Biochemist: The target is a PqqD family protein from Pseudomonadota: MTATTANVTLSSRVTVPDDVLFQELNGEAVILDLASERYFGLDAVGTRFWELVSHDPGMQVAFEQLLREYDVDAAQLESDLLALARDLLDAGLIRIE

The starting minibinder has 91 residues: EPPYSSYDKNGNPLPHFSMRKDEDGRITLRLYRRADDGDPANLELVYVGTVNADRRMVFREADEDDEPYYDPDDPRQQYFGYRQRYRRRRQ

Computed backbone of the complex, before any changes:
């Protein structure tokens, strides 16, 4: 067992568990965790993050792509993205590789 | 007593959907948006969904016969994201 909950950084790689269902609707997302029967919502930026890491698990790659897509300060995006990834990790919706 | 609001303590929108599980084990979903009537607490039902036998969420537009059942106290409900609305780059 690894100590995965303490260390999400832009250097991390993350994956989505198989039992986590995702559907994008109008730029926002609905997520259903079949294992726990809990459900979640993501706003537009969070939805885009989820799509990016589902395709390529690197946090740095997702960060760089979001920075290209949104008019936002890099420090602000980094802070927000790490906070989001931490929340998703704590909820069991992503894992550190 | 916990406050009921459309936003969490960080100012992020609360999830705009709800879920029920019927006695057959079918999951039904409702997705809402804030009504454009000036009342931030008023939610409008937009989509009705289910999880089909292939474990996919499938949605359709709501109609007049669909009843909303949003429950802000549902412990299974969470919302992730930021109230800060980054402007999307164009062209």

Where do they meet?

Structural biologist: Binder strand 5 pairs with the target's strand at Y39 and G41. The other binder strands cover target L21, L25, V30 and L32, while the tail reaches the helices and the loop around target Y70. Every structure and binding outcome here is computed, not measured.

Biochemist: Is binding predicted to be tighter or looser after S18I+M57S in the binder?

Structural biologist: Far looser, with no reliable pose. In strand 1, S18 only grazes target Y39, whereas M57 in strand 4 lies against target L21, F22, Q23 and V30. Serine may leave that largely nonpolar patch uncovered, though isoleucine at 18 could also be responsible. The starting design remains the parent.

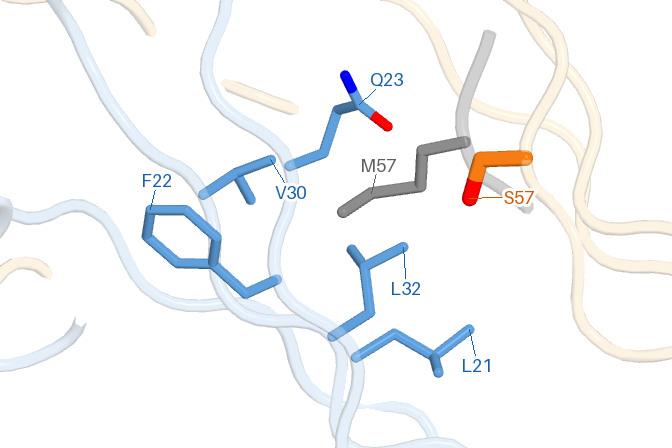
M57S beside target L21, F22, Q23 and V30, with the old side chain gray, the new one orange and target residues blue. Only one of the repeated predictions is pictured each time, with dashes for its possible hydrogen bonds; the text follows the consensus of the predictions, so the two can differ.

Biochemist: Would F17Y+L31K strengthen the modelled grip?

Structural biologist: No, it stays about level, so neither is kept. Tyrosine in strand 1 retains target V30 and G41 but exchanges Y39 and F40 for A29. Lysine in strand 2 still touches target L25 and adds a salt bridge to E28. Gains and losses may cancel.

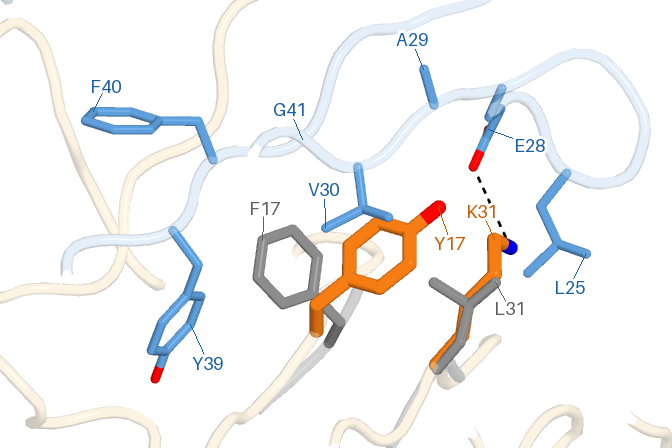
F17Y+L31K with target L25, E28, V30 and Y39.

Biochemist: Does Q77Y have less predicted affinity than the parent?

Structural biologist: No, more, and it becomes the parent. Glutamine in strand 5 touches only target Y39, while tyrosine also reaches F40. A broad ring probably suits these two aromatic neighbors better than an amide.

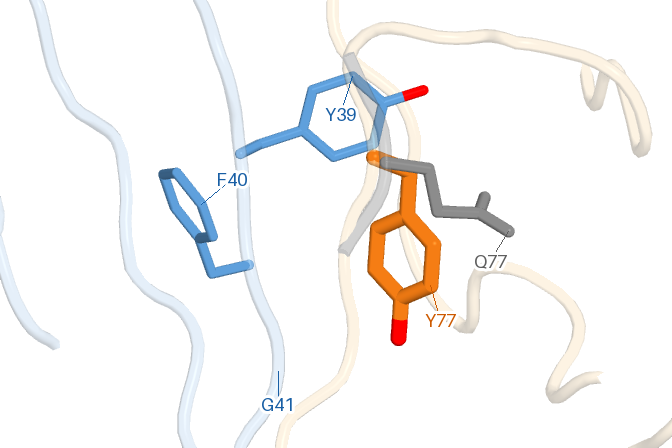
Q77Y with target Y39, F40 and G41.

Biochemist: Tighter or looser after F17L+F80L?

Structural biologist: Tighter in the model, and both carry forward. L17 keeps target V30 and Y39. In strand 5, L80 keeps target F40 but gives up L42, L84, D87 and L88. Those losses don't explain a gain, though binder M19 acquires a backbone hydrogen bond to target Y39, so the strands may settle better.

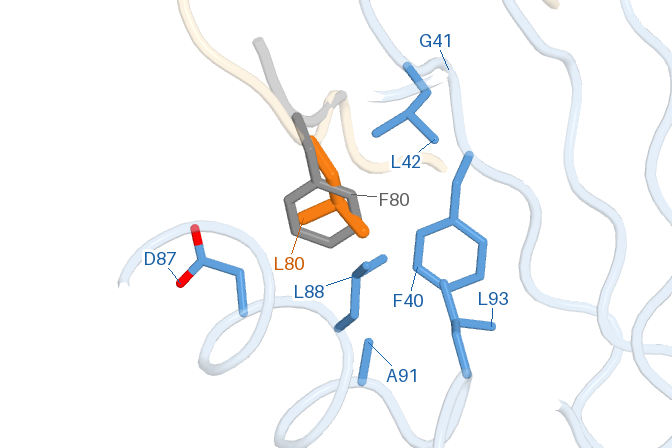
F80L with target F40, L42, D87 and L88.

Biochemist: Would Y47H+M57I improve the predicted hold?

Structural biologist: No, it hardly moves, and the parent stays. Histidine in strand 3 touches target L25 as tyrosine does. Isoleucine keeps target L21 and Q23 but loses F22, V30 and L32, so partial nonpolar coverage seems enough.

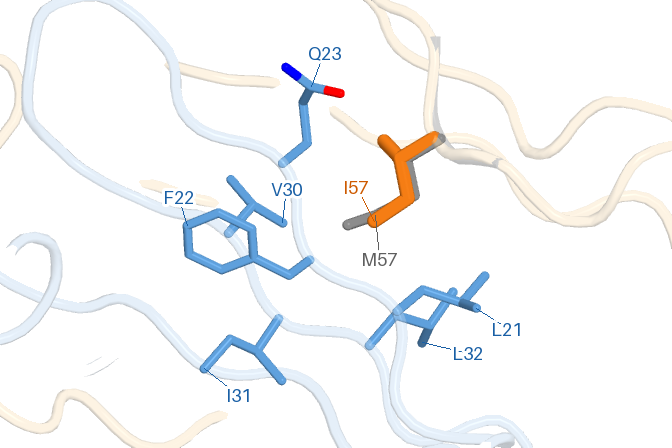
M57I with target L21, F22, Q23 and V30.

Biochemist: Does P15Y+Q78R lower the computed affinity?

Structural biologist: No, it rises, giving a new parent. Proline in strand 1 has no lasting contact, whereas tyrosine hydrogen-bonds to target N26 and rests on E28. R78 preserves the strand pairing but swaps a hydrogen bond to target R38 for a nearby like charge. Binder S6 and Y7 also engage target D43. Y15 looks the likelier contributor, but it isn't isolated.

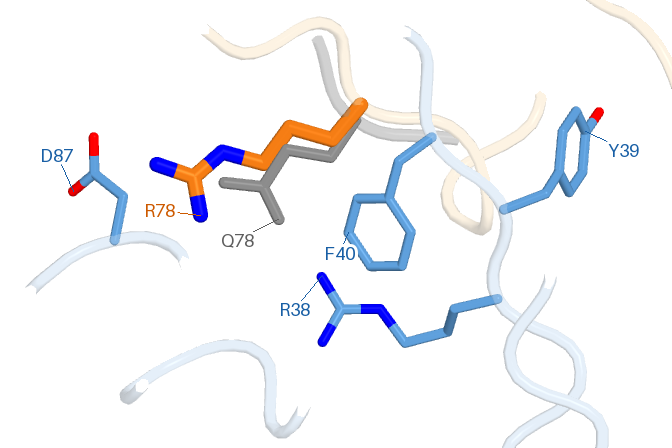
Q78R with target R38, Y39 and F40.

Biochemist: Tighter or looser with M57Y+Y82Q?

Structural biologist: Looser by prediction, so both are dropped. Y57 keeps methionine's contacts and adds hydrogen bonds to the target backbone. In the loop after strand 5, Q82 retains target D43 and D80 but loses V45, G46, L81 and L84. Lost packing could matter, as could the cost of burying Y57's hydroxyl.

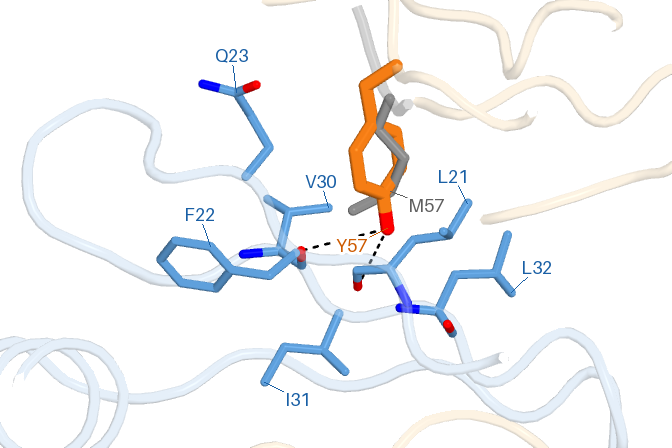
M57Y with target L21, F22, V30 and L32.

Biochemist: Would S6T+L80A strengthen the grip?

Structural biologist: No, the predicted grip weakens greatly and the pose shifts, so the parent stands. In the N-terminal loop, T6 holds target E28 but loses serine's contacts with D43 and A44. A80 still touches target F40 but loses its backbone bond to D43, and binder Y7 loses its bond there too. Disruption around target D43 is a plausible cause, without singling out either replacement.

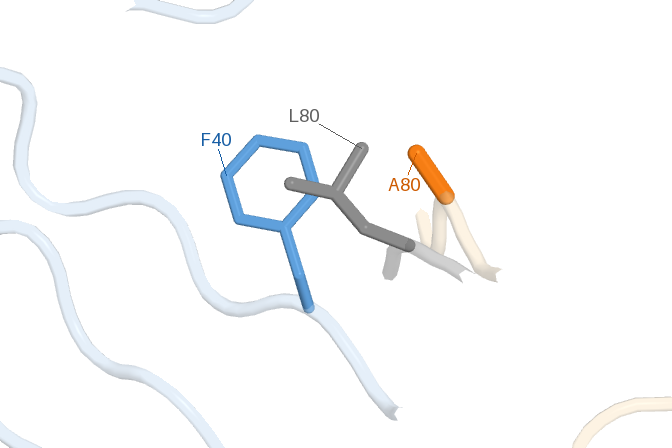
L80A beside target F40, with the old binder laid onto the new pose.

Biochemist: Does V51L+R89Y retain less predicted affinity?

Structural biologist: No, about the same, and it isn't adopted. Either residue at 51, in strand 3, touches target L21. In the tail, Y89 loses arginine's salt bridge to target D71 and its bonds to the L67, R68 and Y70 backbone, but keeps the packing. Those polar links may be worth little when exposed to water.

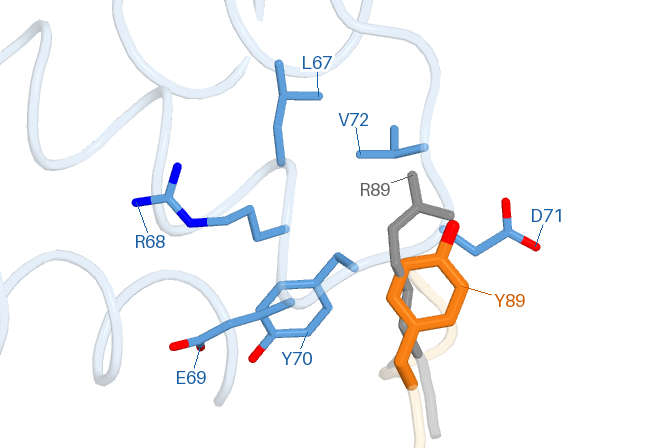
R89Y with target E69, Y70 and D71.

Biochemist: Tighter or looser after R76K+Y77H?

Structural biologist: Much looser in the model, and both are discarded. Just before strand 5, K76 forms a salt bridge with target E37 but loses arginine's backbone bond to Y39. H77 no longer reaches target F40, and binder S6 and Y7 release D43. The strand pairing probably frays at this end.

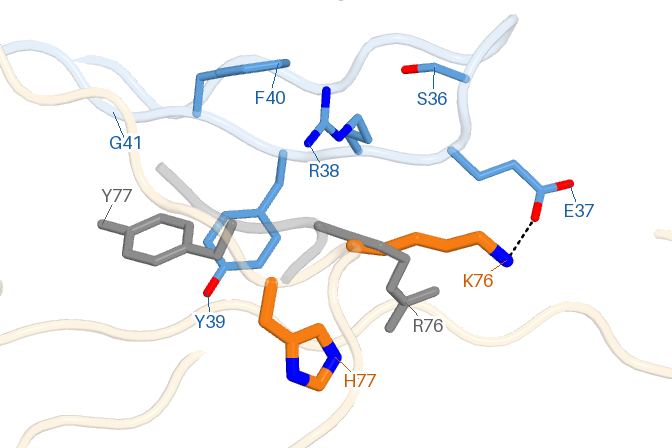
R76K+Y77H with target E37, R38, Y39 and F40.

Biochemist: Would L31Q+Y82M firm up the modelled binding?

Structural biologist: Yes, and this mutant becomes the parent. Q31 keeps leucine's contact with target L25 and adds hydrogen bonds to its backbone and to N26, which binder Y15 stops bonding. M82 loses target G46 but still covers V45, D80, L81 and L84. An amide seems suited to the polar edge and methionine to the helical patch, though their shares are unknown.

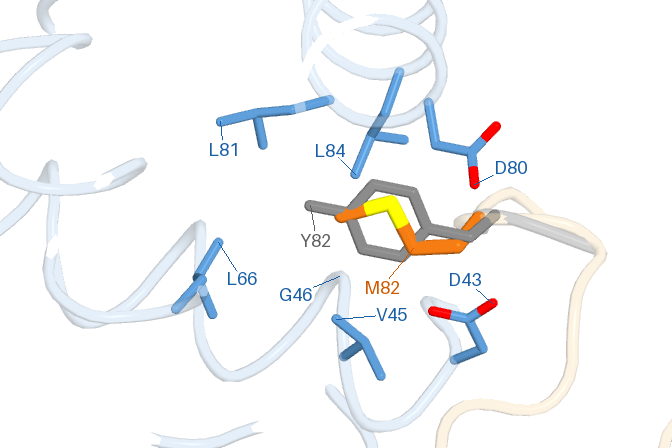
Y82M with target V45, D80, L81 and L84.

Biochemist: Does S18G cost any predicted affinity?

Structural biologist: Essentially none, and the parent keeps serine. Both residues only brush target Y39, so the hydroxyl appears dispensable.

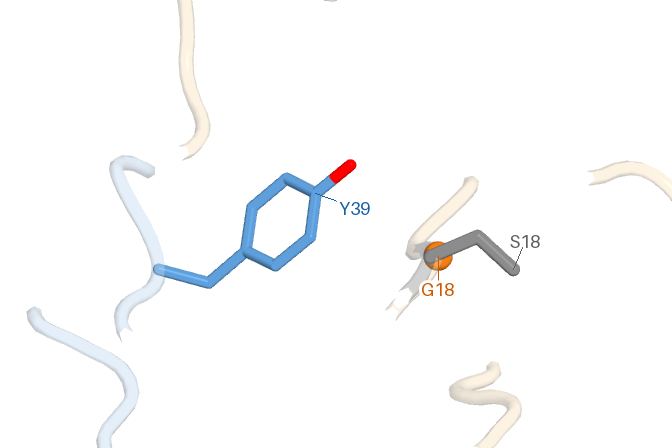
S18G beside target Y39.

Biochemist: Tighter or looser with M57F+R76A?

Structural biologist: Neither, by prediction, so the parent is unchanged. F57 covers methionine's patch plus target L32, though a backbone bond to Q23 goes. A76 keeps the packing and backbone bond to target Y39, suggesting that the pairing matters more than the charge.

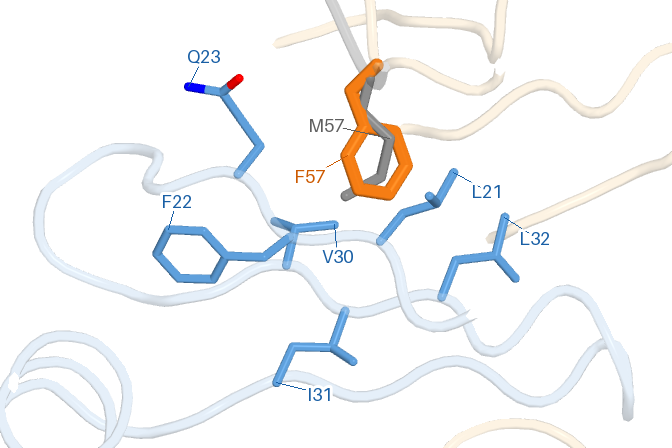
M57F with target L21, F22, V30 and L32.

Biochemist: Would L80S strengthen the computed grip?

Structural biologist: No, it stays roughly where it is, and leucine remains. Serine loses target F40, bonds to D87 and keeps the backbone bonds to G41 and D43. Small size alone therefore seems unlikely to explain the S6T+L80A result.

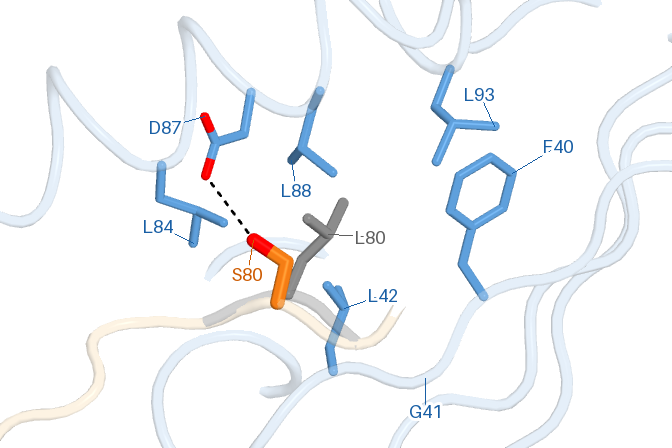
L80S with target F40, G41 and D87.

Biochemist: Does S18A+R87K hold less affinity than the parent?

Structural biologist: No, the prediction is similar, and neither is kept. A18 still only skims target Y39. In the tail, position 87 bonds to target D71 through its backbone, which lysine supplies equally well.

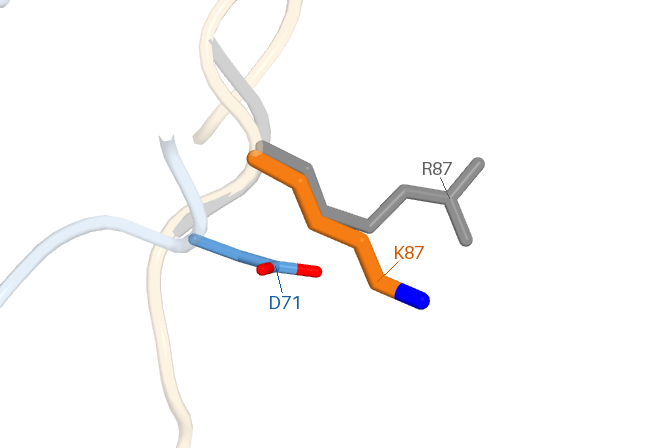
R87K beside target D71.

Biochemist: Tighter or looser after L17Y+Y79F?

Structural biologist: Neither in the model, so the parent stays. Y17 keeps target V30 and Y39, adds G41 and hydrogen-bonds to E28. In strand 5, F79 loses target E28 but retains G41, L42 and D43. One hydroxyl may simply substitute for the other.

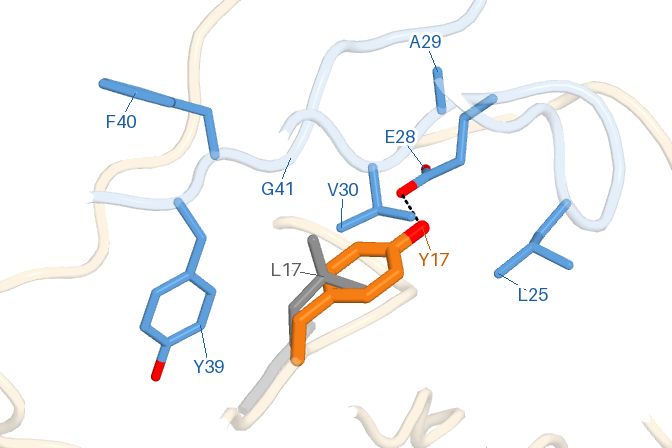
L17Y with target E28, V30, Y39 and G41.

Biochemist: Would Y4S+L80W improve the predicted grip?

Structural biologist: No, it is about equal, and both are set aside. Near the N-terminus, Y4 has no consistent contact and S4 only grazes target A44. W80 keeps the backbone bonds and target F40 while adding D87, L88 and A91, yet that extra coverage brings no evident benefit.

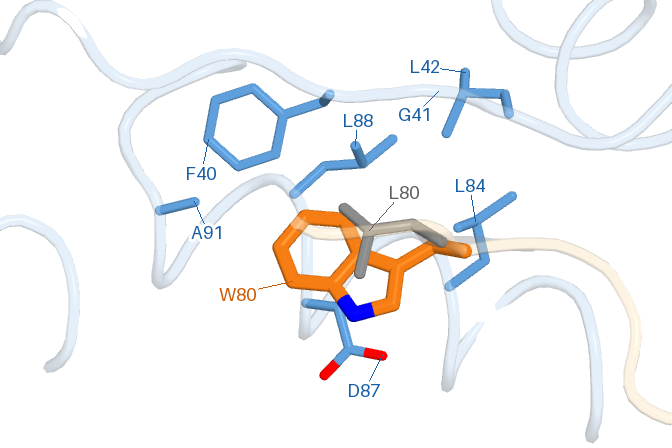
L80W with target F40, D87, L88 and A91.

Biochemist: Does Y47F+M82Q reduce the expected affinity?

Structural biologist: No, it is much the same, and the parent stands. F47 still touches target L25. Q82 loses target V45, L81 and L84 but keeps D80 and the backbone bond to D43. That tolerance points toward Y57 in the M57Y+Y82Q loss, although the parents differ.

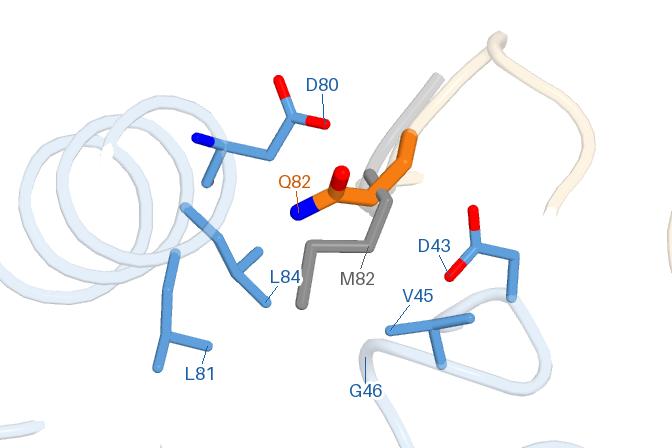
M82Q with target D43, V45, D80 and L84.

Biochemist: Tighter or looser with M82W+R88Y?

Structural biologist: Neither, as predicted, so they aren't carried forward. W82 touches the same target residues as methionine, and tail residue 88 rests on target Y70 either way. The rings apparently find nothing new to hold.

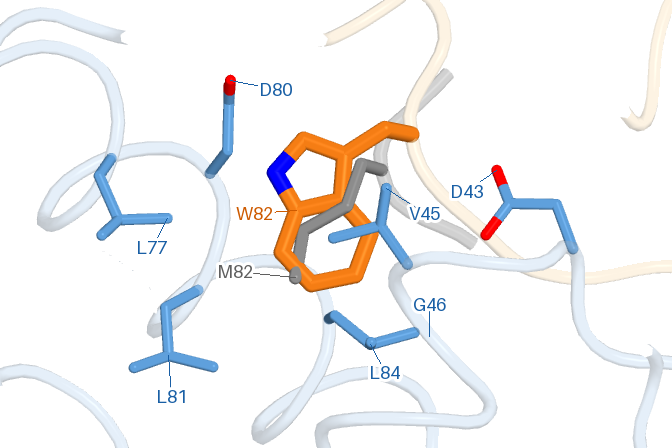
M82W with target V45, D80, L81 and L84.

Biochemist: Which design comes out best?

Structural biologist: The one carrying P15Y+F17L+L31Q+Q77Y+R78 in place of Q78, together with F80L+Y82M. It has a confident modelled interface and far better predicted binding than the start: EPPYSSYDKNGNPLYHLSMRKDEDGRITLRQYRRADDGDPANLELVYVGTVNADRRMVFREADEDDEPYYDPDDPRYRYLGMRQRYRRRRQ

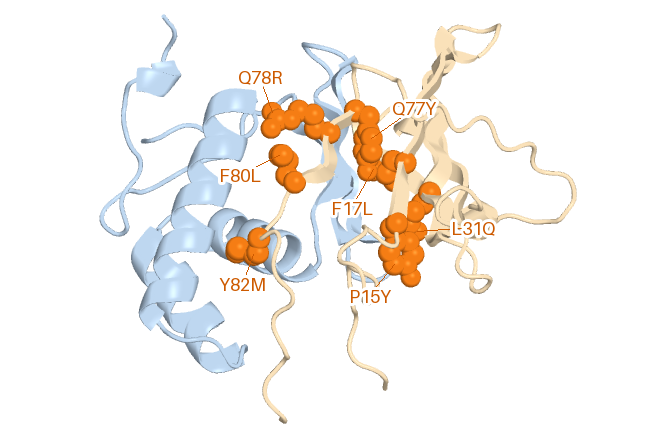
The final complex, with the target pale blue, the binder pale orange and side chains that differ from the start as orange spheres.

Biochemist: What does this target want from a binder?

Structural biologist: The predictions favor intact backbone pairing from binder 76 to 82 along target Y39, G41 and D43. Tyrosine at 77, spanning target Y39 and F40, is the one individually demonstrated gain in the models. Methionine, isoleucine or phenylalanine at 57 suits the patch around target L21, and leucine at 17 covers V30 and Y39. Y15 and Q31 fit the polar edge at target N26, while S6 and Y7 hold D43, although that evidence comes from paired replacements.

Positions 80 and 82 accept varied side chains when their backbone bonds survive, with leucine and methionine in the best design. Binder Y86 and R89 contact the region around target Y70, but the charge at 89 appears optional.

The predictions argue against the pairs that put serine or tyrosine at 57, and against those that loosen the hold on target Y39 or D43. Extra bulk or a new salt bridge is no guarantee of tighter predicted binding.